The target is a FAS1-like dehydratase domain-containing protein from a Myxococcales bacterium.

Target sequence: MAKAEEFVGREYGPFTYHVGHEKIREYASATKNSHPWHHDEAAAEAVGGLMAPPMFAVIPTFKPVIACVSDEELEIDLAKLVHGEQEFQFHRPIRAGDKLITTGCMETVREKGPMYFVKIRTTTTDGDGEAVVTGLWNLVIRI

Starting minibinder sequence: QKRKDLTIRIVFPGGMPLLKSFEFFFAFMEKIEQANEENFDEILEEIKEKFDEEDAKRILNQFKDYYAYMAQVFPAQEDKYLNFIKRIEELQ

Structure prediction before any mutation:
């Protein structure tokens, strides 16, 4: 792998994701979440509209992370990549109809023994530029 | 004006290959979001059985953070979520 510290601060994206009503319902059904705020738009009016369950955030943020770890200059072997920790900070819920714009950034890279510890930050805003969710993806790469 | 942010953190015990971690994400969120008065004790026991003490503690703390957020956002269900938090704290 090239000198990984040289990649700190690189940005990948932006990637646009349009949050569909049916996608939210399909996700909630696939994860067996029957809460009416994720399924029934009339019921969801009480909370500002049809809302995605929190971990739906993986969907719009996955491409930026893949772009980071697939950077050819990094020469990362995805077979040696493991997921250590995931954090999402929600500034507001993801709602049906949102236009989400996400950029990934290689925030830190740290070598420890036979491994690199990589933290990727995903920053997601809506079409008005307001913050929606920030992700921290802690990945480990065996050298 | 300013809404309290929800932070969800998941630690993958021993690390996981990337595709395996997605399976864990979905299974984890399924349990946390499907919890109700009837199944909650069963969910807690399953976590304690599957994971060592340190990992189970981290997972249960994540459940508490989720339920604390839900209690704030959805006041009509506040008593339910606060009760879940209390039951987790009794295990610790």
């Amino acid at each position: 792998m090239a000198k990984a510290e040289e990649f700190v601060g690189r940005e990948y994206g932006p990637f646009t994701y349009h949050v569909g009503h049916e996608k939210i319902r399909e996700y909630a059904s696939a994860t067996k979440n029957s809460h009416p705020w994720h399924h029934d738009e009339a019921a969801a009016e009480a909370v500002g509209g049809l809302m995605a369950p929190p971990m739906f955030a993986v969907i719009p943020t996955f491409k930026p992370v893949i772009a980071c770890v697939s950077d050819e200059e990094l020469e990362i072997d995805l077979a040696k990549l493991v997921h250590g920790e995931q954090e999402f900070q929600f500034h507001r819920p993801i709602r049906a109809g949102d236009k989400l714009i996400t950029t990934g950034c290689m925030e830190t890279v740290r070598e420890k023994g036979p491994m690199y510890f990589v933290k990727i930050r995903t920053t997601t805003t809506d079409g008005d530029g307001e913050a929606v969710v920030t992700g921290l993806w802690n990945l480990v790469i065996r050298i | 004006q300013k809404r309290k942010d929800l932070t969800i953190r998941i630690v993958f015990p021993g690390g996981m290959p990337l595709l395996k971690s997605f399976e864990f994400f979905f299974a984890f969120m399924e349990k946390i979001e499907q919890a109700n008065e009837e199944n909650f004790d069963e969910i807690l026991e399953e976590i304690k059985e599957k994971f060592d003490e340190e990992d189970a503690k981290r997972i249960l703390n994540q459940f508490k953070d989720y339920y604390a957020y839900m209690a704030q956002v959805f006041p009509a269900q506040e008593d339910k979520y606060l009760n879940f938090i209390k039951r987790i704290e009794e295990l610790q």

All structures and outcomes here are a model's predictions, plausible but untested by experiment.

Trial 1 makes I8V/L18A in the binder, and the predicted verdict is detrimental. In the starting design, I8 lies in the binder's strand, pairing its backbone with target F88 and resting against target P54. L18, in the first helix, leans on target H83. Both substitutions remove hydrophobic surface, and the model can no longer place the binder reliably, so their effects cannot be separated.

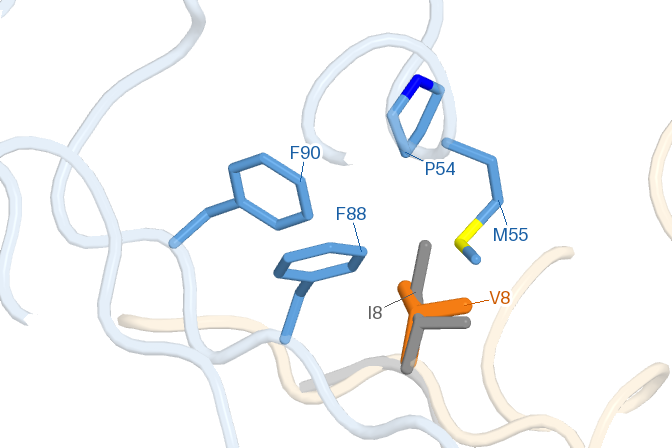
I8V near target P54, M55, F88 and F90, with the old side chain in gray, the new one in orange and target residues in blue. The close-ups each come from a single predicted structure, whose polar contacts are dashed; only those that persist from model to model count as bonds in the text.

Trial 2 makes L6V/S21G, which according to the prediction leaves the binder worse at holding the target. Strand residue L6 meets target F90 through both backbone and side chain, while S21 in the first helix hydrogen-bonds to target H83. Glycine cannot make that bond and tends to loosen helices, which may contribute, but again there is no dependable pose to inspect.

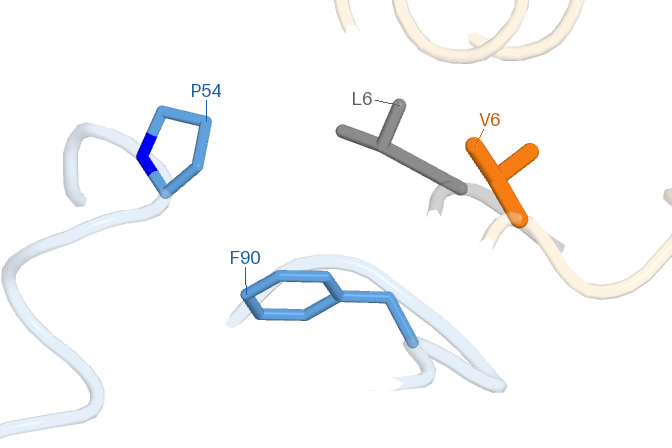
L6V near target P54 and F90.

Trial 3 makes F12I/F22V, and the modelled grip is about as tight as before. F12 lies along target strand residues H83 to Q86; isoleucine keeps H83, G84 and the backbone bond to G84. In the first helix, F22 fits against target V58, F62 and W137, whereas valine only grazes V58. New contacts, including binder L18 with target W137, may compensate. The starting design stays in place.

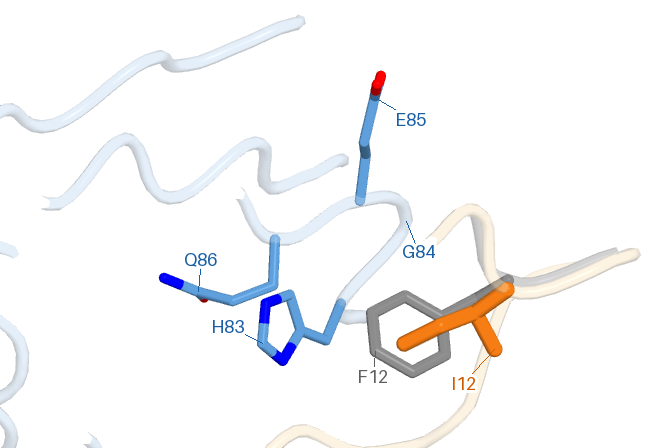
F12I beside target H83, G84, E85 and Q86.

Trial 4 makes R3F, and versus the starting design this is probably a much stronger binder. R3, in the loop before the strand, has no lasting contact. Phenylalanine settles against target F90, H91, R92 and P93, probably anchoring the strand's end with a flat, hydrophobic ring. Binder I8 also gains target F90, and I10 gains target Q86 and F88, although D5 lets go of target Q89 and F90. R3F is carried forward.

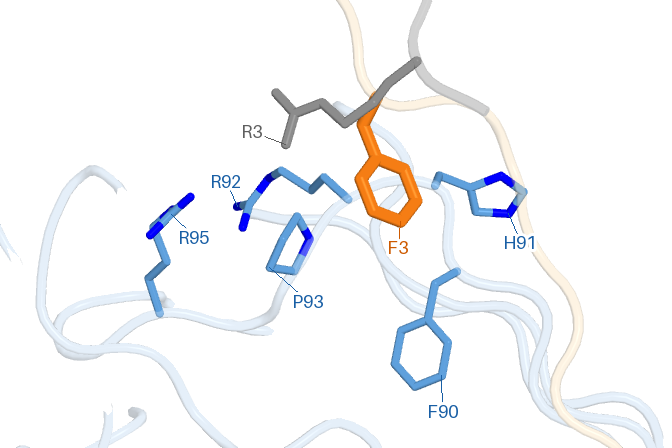
R3F beside target F90, H91, R92, P93 and R95.

Trial 5 makes F12L/E33S, and predicted affinity falls sharply from that of the best design so far. Leucine keeps F12's contact with target H83 and adds a backbone bond to target G84. At the end of the first helix, serine keeps E33's contact with target N33 and adds a hydrogen bond. These gains come with losses along the strand: I8 leaves target M55, and I10's side chain leaves target Q86 and F88. The strand may be seated less well.

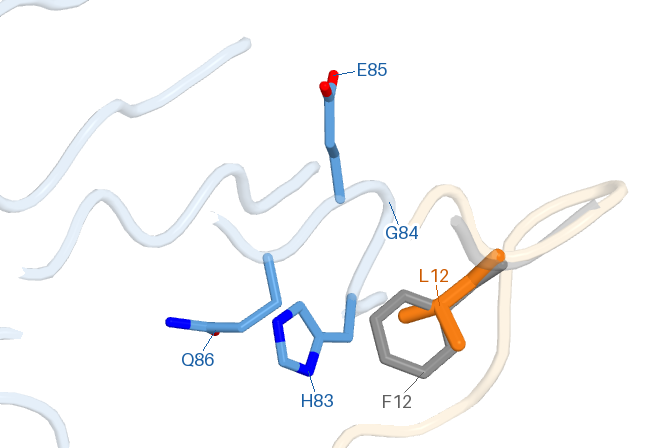
F12L beside target H83, G84, E85 and Q86.

Trial 6 makes E33L/M70T, and computed binding drops steeply. Leucine still touches target N33, but puts a nonpolar group against a polar loop. M70, in the third helix, only brushes target H35, and threonine makes no stable contact. I10 again loses its packing with target Q86 and F88. Either substitution could be responsible.

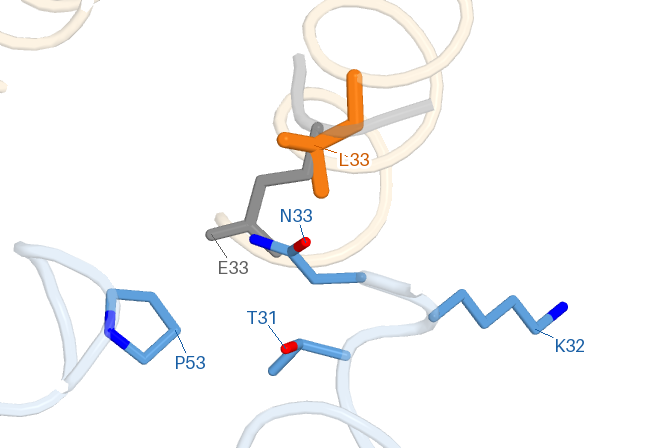
E33L near target T31, K32, N33 and P53.

Trial 7 makes I10V/L19I, and the predicted verdict is inconsequential. Valine gives up I10's contacts with target M55 and F88, yet keeps both packing and backbone pairing with target Q86. L19, in the first helix, had only a marginal contact with target F62, which isoleucine loses. A smaller side chain seems acceptable at position 10, but neither substitution is kept.

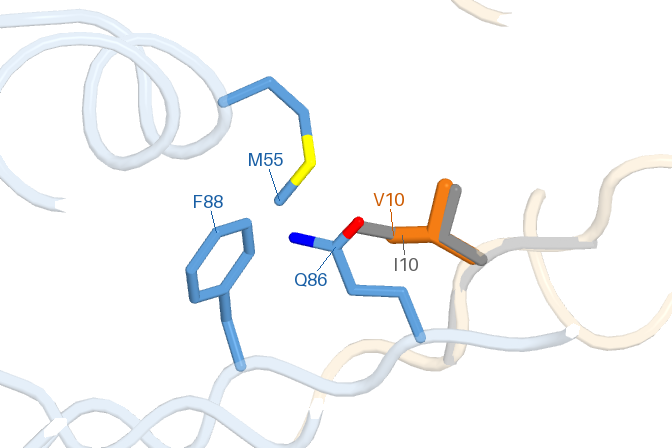
I10V beside target M55, Q86 and F88.

Trial 8 makes L6Y/F12Y, which the model expects to make the binder far worse at holding the target. Position 6 retains its backbone bond to target F90, while Y12 stays on target H83 and adds a backbone bond to target G84. Extra bulk or poorly accommodated hydroxyl groups could matter, but the contacts do not explain the loss.

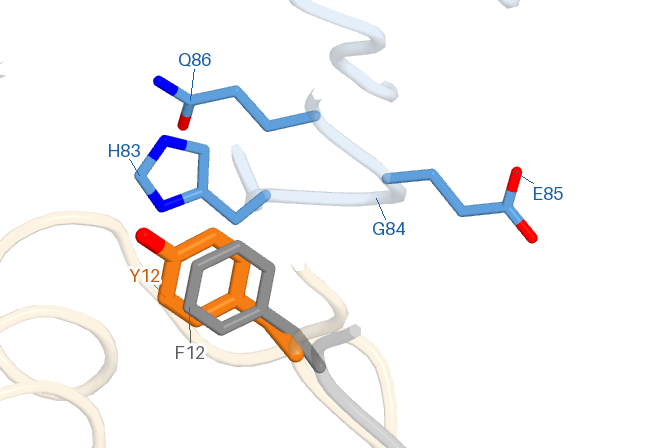
F12Y beside target H83, G84, E85 and Q86.

Trial 9 makes I10V/Y69I, and the predicted grip is much looser, with no reliable pose. Y69 reaches from the third helix to target P54 and F90. Since I10V is tolerated in trial 7, suspicion falls on Y69I: a short, branched side chain probably cannot replace a ring that spans a target helix and a target strand.

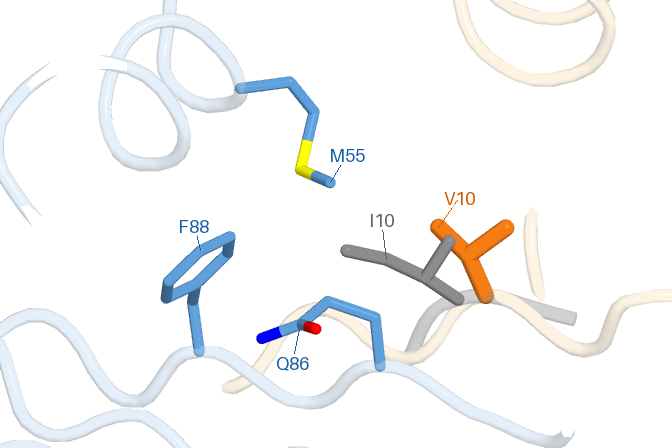
I10V near target M55, Q86 and F88.

Trial 10 makes F12L alone, and against the best design so far it is probably a much weaker binder. Leucine touches target H83 and G84 and bonds to the G84 backbone, but I8 loses target F90 and I10 loses its packing with target Q86 and F88. This substitution could account for trial 5 without E33S. Isoleucine is tolerated here in trial 3, alongside F22V and before R3F, so the inference is that shape and context matter more than aromaticity as such.

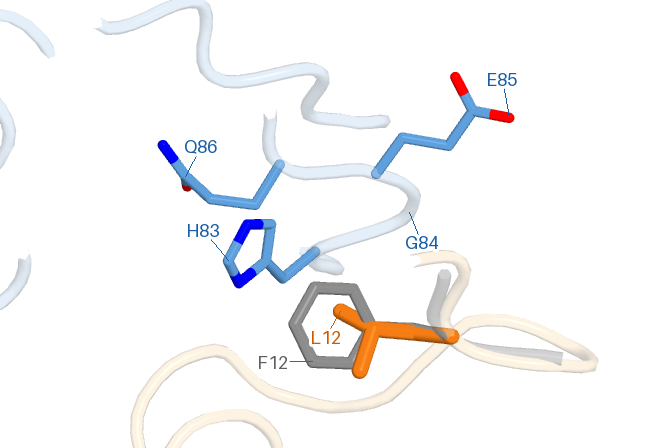
F12L alone, beside target H83, G84, E85 and Q86.

Trial 11 makes M70W/F74D, and predicted affinity increases. Where methionine only brushes target H35, tryptophan spreads across target H35, W37, H38 and P54. In the following loop, aspartate gives up F74's contacts with target H38 and M51, keeps W37 and hydrogen-bonds to H35. The large ring and small polar neighbor plausibly suit a patch that is both aromatic and able to form hydrogen bonds. Both are carried forward, and the credit belongs to the pair.

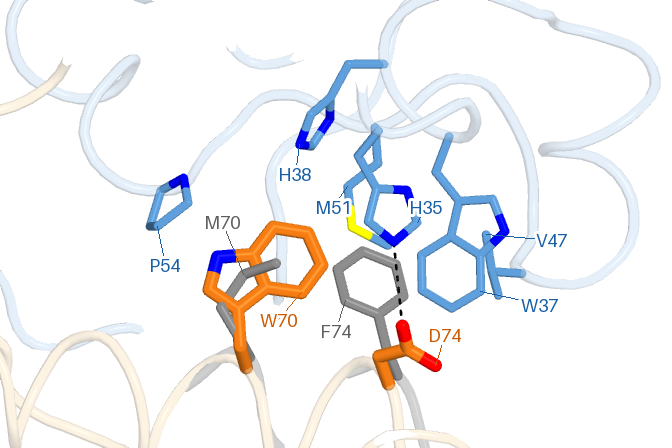
M70W and F74D among target H35, W37, H38, V47, M51 and P54.

Trial 12 makes R9V/I10M, and modelled binding stays about level. Valine keeps R9's contact with target E87 and adds target E85. Methionine retains target M55 and the backbone bond to target Q86, but loses packing with Q86 and F88. Those two side-chain contacts therefore seem dispensable, and their loss alone is unlikely to explain the earlier declines. The pair is not adopted.

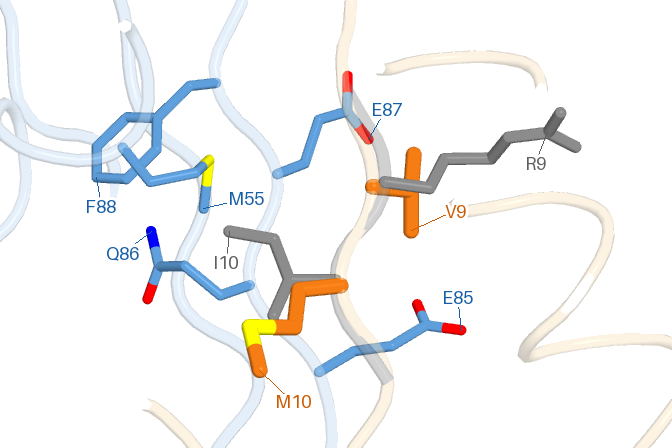
R9V and I10M beside target M55, E85, Q86, E87 and F88.

Trial 13 makes Y69E/V73T, and the computed verdict is strongly detrimental. In the third helix, Y69 covers target P54 and F90, and V73 sits against target W37 and M51. The variant has no trustworthy pose, but it would bring a charge and a hydroxyl to largely nonpolar surfaces. The result agrees with trial 9 on the value of Y69, though V73T may share the blame.

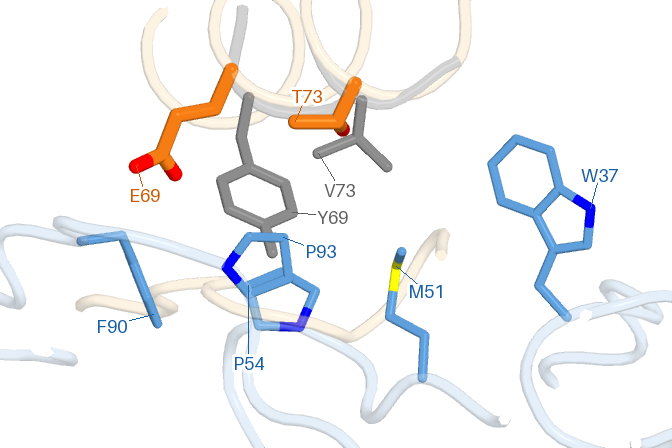
Y69E and V73T, laid onto the earlier design's pose, near target W37, M51, P54, F90 and P93.

Trial 14 makes R9L/R58Q, which by the prediction leaves the binder much worse at holding the target. Leucine touches target E85 and E87, as valine does in trial 12. R58, in the third helix, forms a salt bridge with target E85, and neutral glutamine makes no persistent contact. That lost bridge is the likelier cause, although removing both arginines beside two target glutamates may compound the damage.

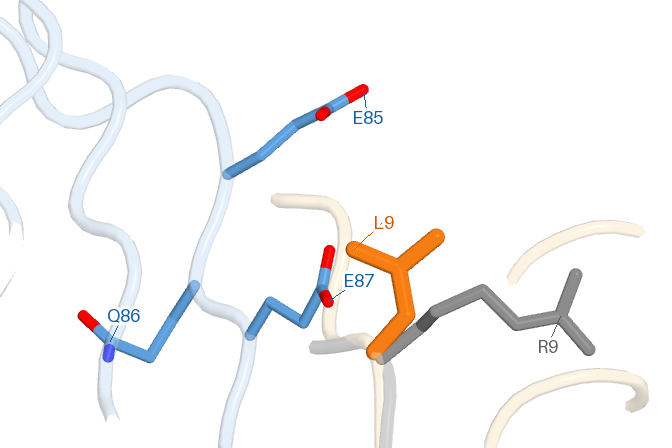
R9L beside target E85, Q86 and E87.

Trial 15 makes L6F/F26L, and the expected grip is far looser. Position 6 keeps its backbone bond to target F90, and position 26, in the first helix, still touches target Y27, so the contacts offer no explanation. Both aromatic replacements of L6 accompany large losses, but neither is tested alone.

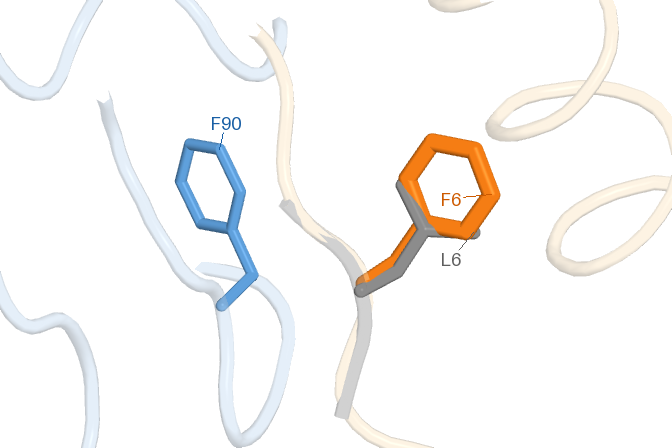
L6F beside target F90.

Trial 16 makes F25M/M29D, probably a stronger binder than the best design so far. Both positions lie in the first helix. Flexible methionine keeps F25's contacts with target M55 and V58 and also reaches target Q86. M29 simply rests against target T31 and M55, whereas aspartate hydrogen-bonds to target Y27 and the backbone of target M55, touches target P53, and bonds through its own backbone to target N33. A short carboxylate is well suited to accepting hydrogen bonds near the start of a helix, where target M55 sits. This network may explain the gain, though F25M could contribute. Both are carried forward.

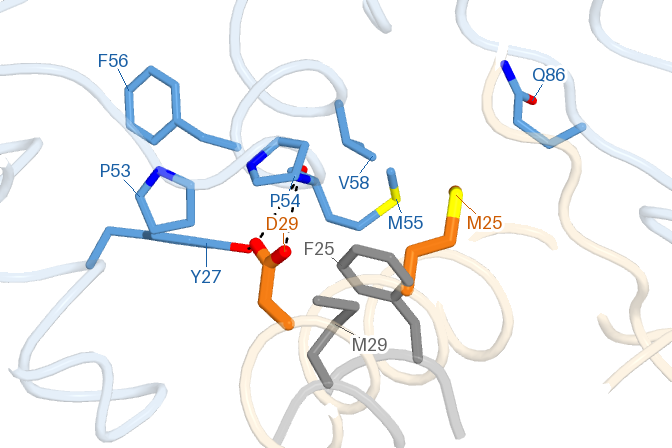
F25M and M29D among target Y27, P53, P54, M55, F56, V58 and Q86.

Trial 17 makes D5L/E33N, and computed affinity decreases greatly. In the loop before the strand, leucine trades D5's hydrogen bond to target H91 for packing along target Q89, F90 and H91. Asparagine trades E33's hydrogen bond to target S34 for bonds to target N33 and the backbone of target T31. Meanwhile binder M25, F26 and D29 lose target M55, I59 and P53, respectively, suggesting that the first helix shifts to a poorer fit.

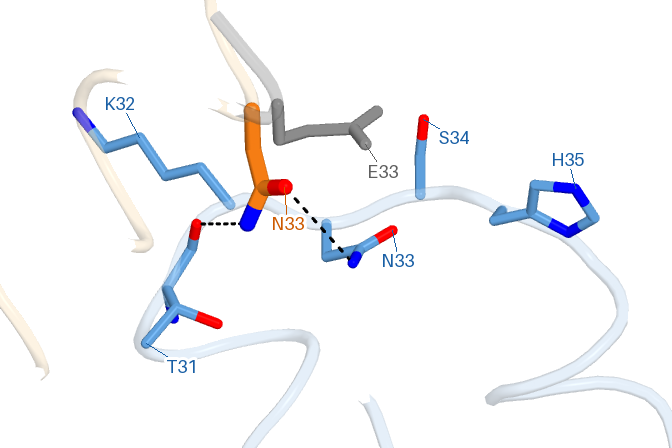
E33N near target T31, K32, N33, S34 and H35.

Trial 18 makes P17G, and predicted binding stays essentially level. P17, in the loop before the first helix, only skims target L81 and V82, and glycine just skims L81. This position seems to contribute little, and the substitution is not kept.

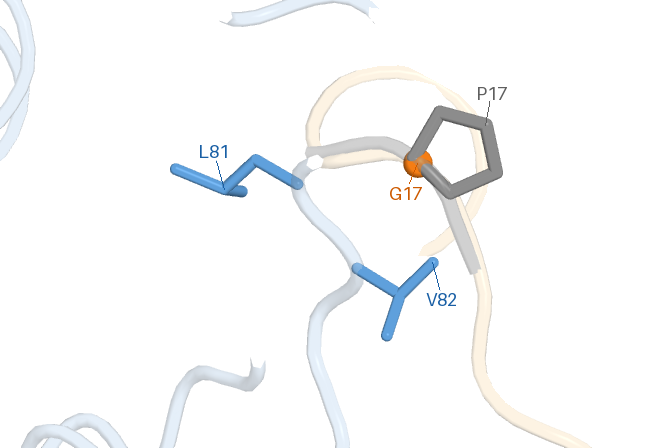
P17G near target L81 and V82.

The best design overall carries R3F/F25M/M29D/M70W/F74D. It is predicted to bind far better than the starting design, and its interface is modelled with confidence.

Final sequence: QKFKDLTIRIVFPGGMPLLKSFEFMFAFDEKIEQANEENFDEILEEIKEKFDEEDAKRILNQFKDYYAYWAQVDPAQEDKYLNFIKRIEELQ

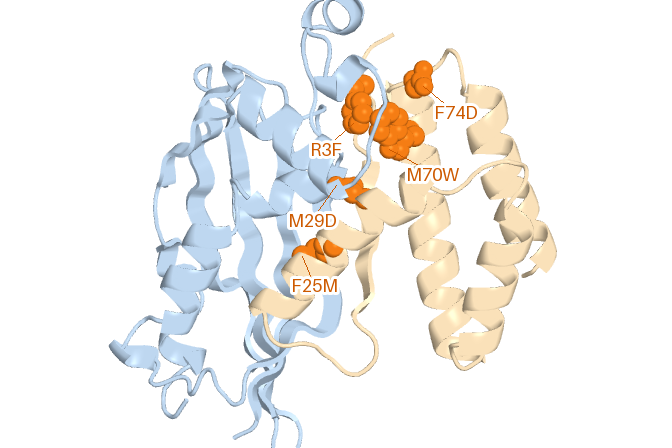
The whole final complex, with the target in pale blue, the binder in pale orange and side chains that differ from the start as orange spheres.

The predictions favor a binder whose strand pairs with target G84, Q86, F88 and F90, anchored by an aromatic ring at binder position 3 against target F90 to P93. Along that strand, they favor keeping L6, I8 and F12, while position 10 accepts several aliphatic side chains. In the first helix, they favor methionine at 25 against target M55 and V58, together with aspartate at 29 bonding to target Y27 and the M55 backbone. From the third helix and the following loop, they favor R58 opposite target E85, Y69 over target P54 and F90, and tryptophan at 70 paired with aspartate at 74 around target H35, W37 and H38.

The clearest substitution to avoid is F12L, predicted to be harmful by itself. On the less direct evidence of paired substitutions, the predictions also disfavor aromatic rings at position 6, polar side chains at 69 and 73, a neutral residue at 58, and replacing D5 or E33. Throughout, they favor a good fit across the whole interface over extra contacts at any one position.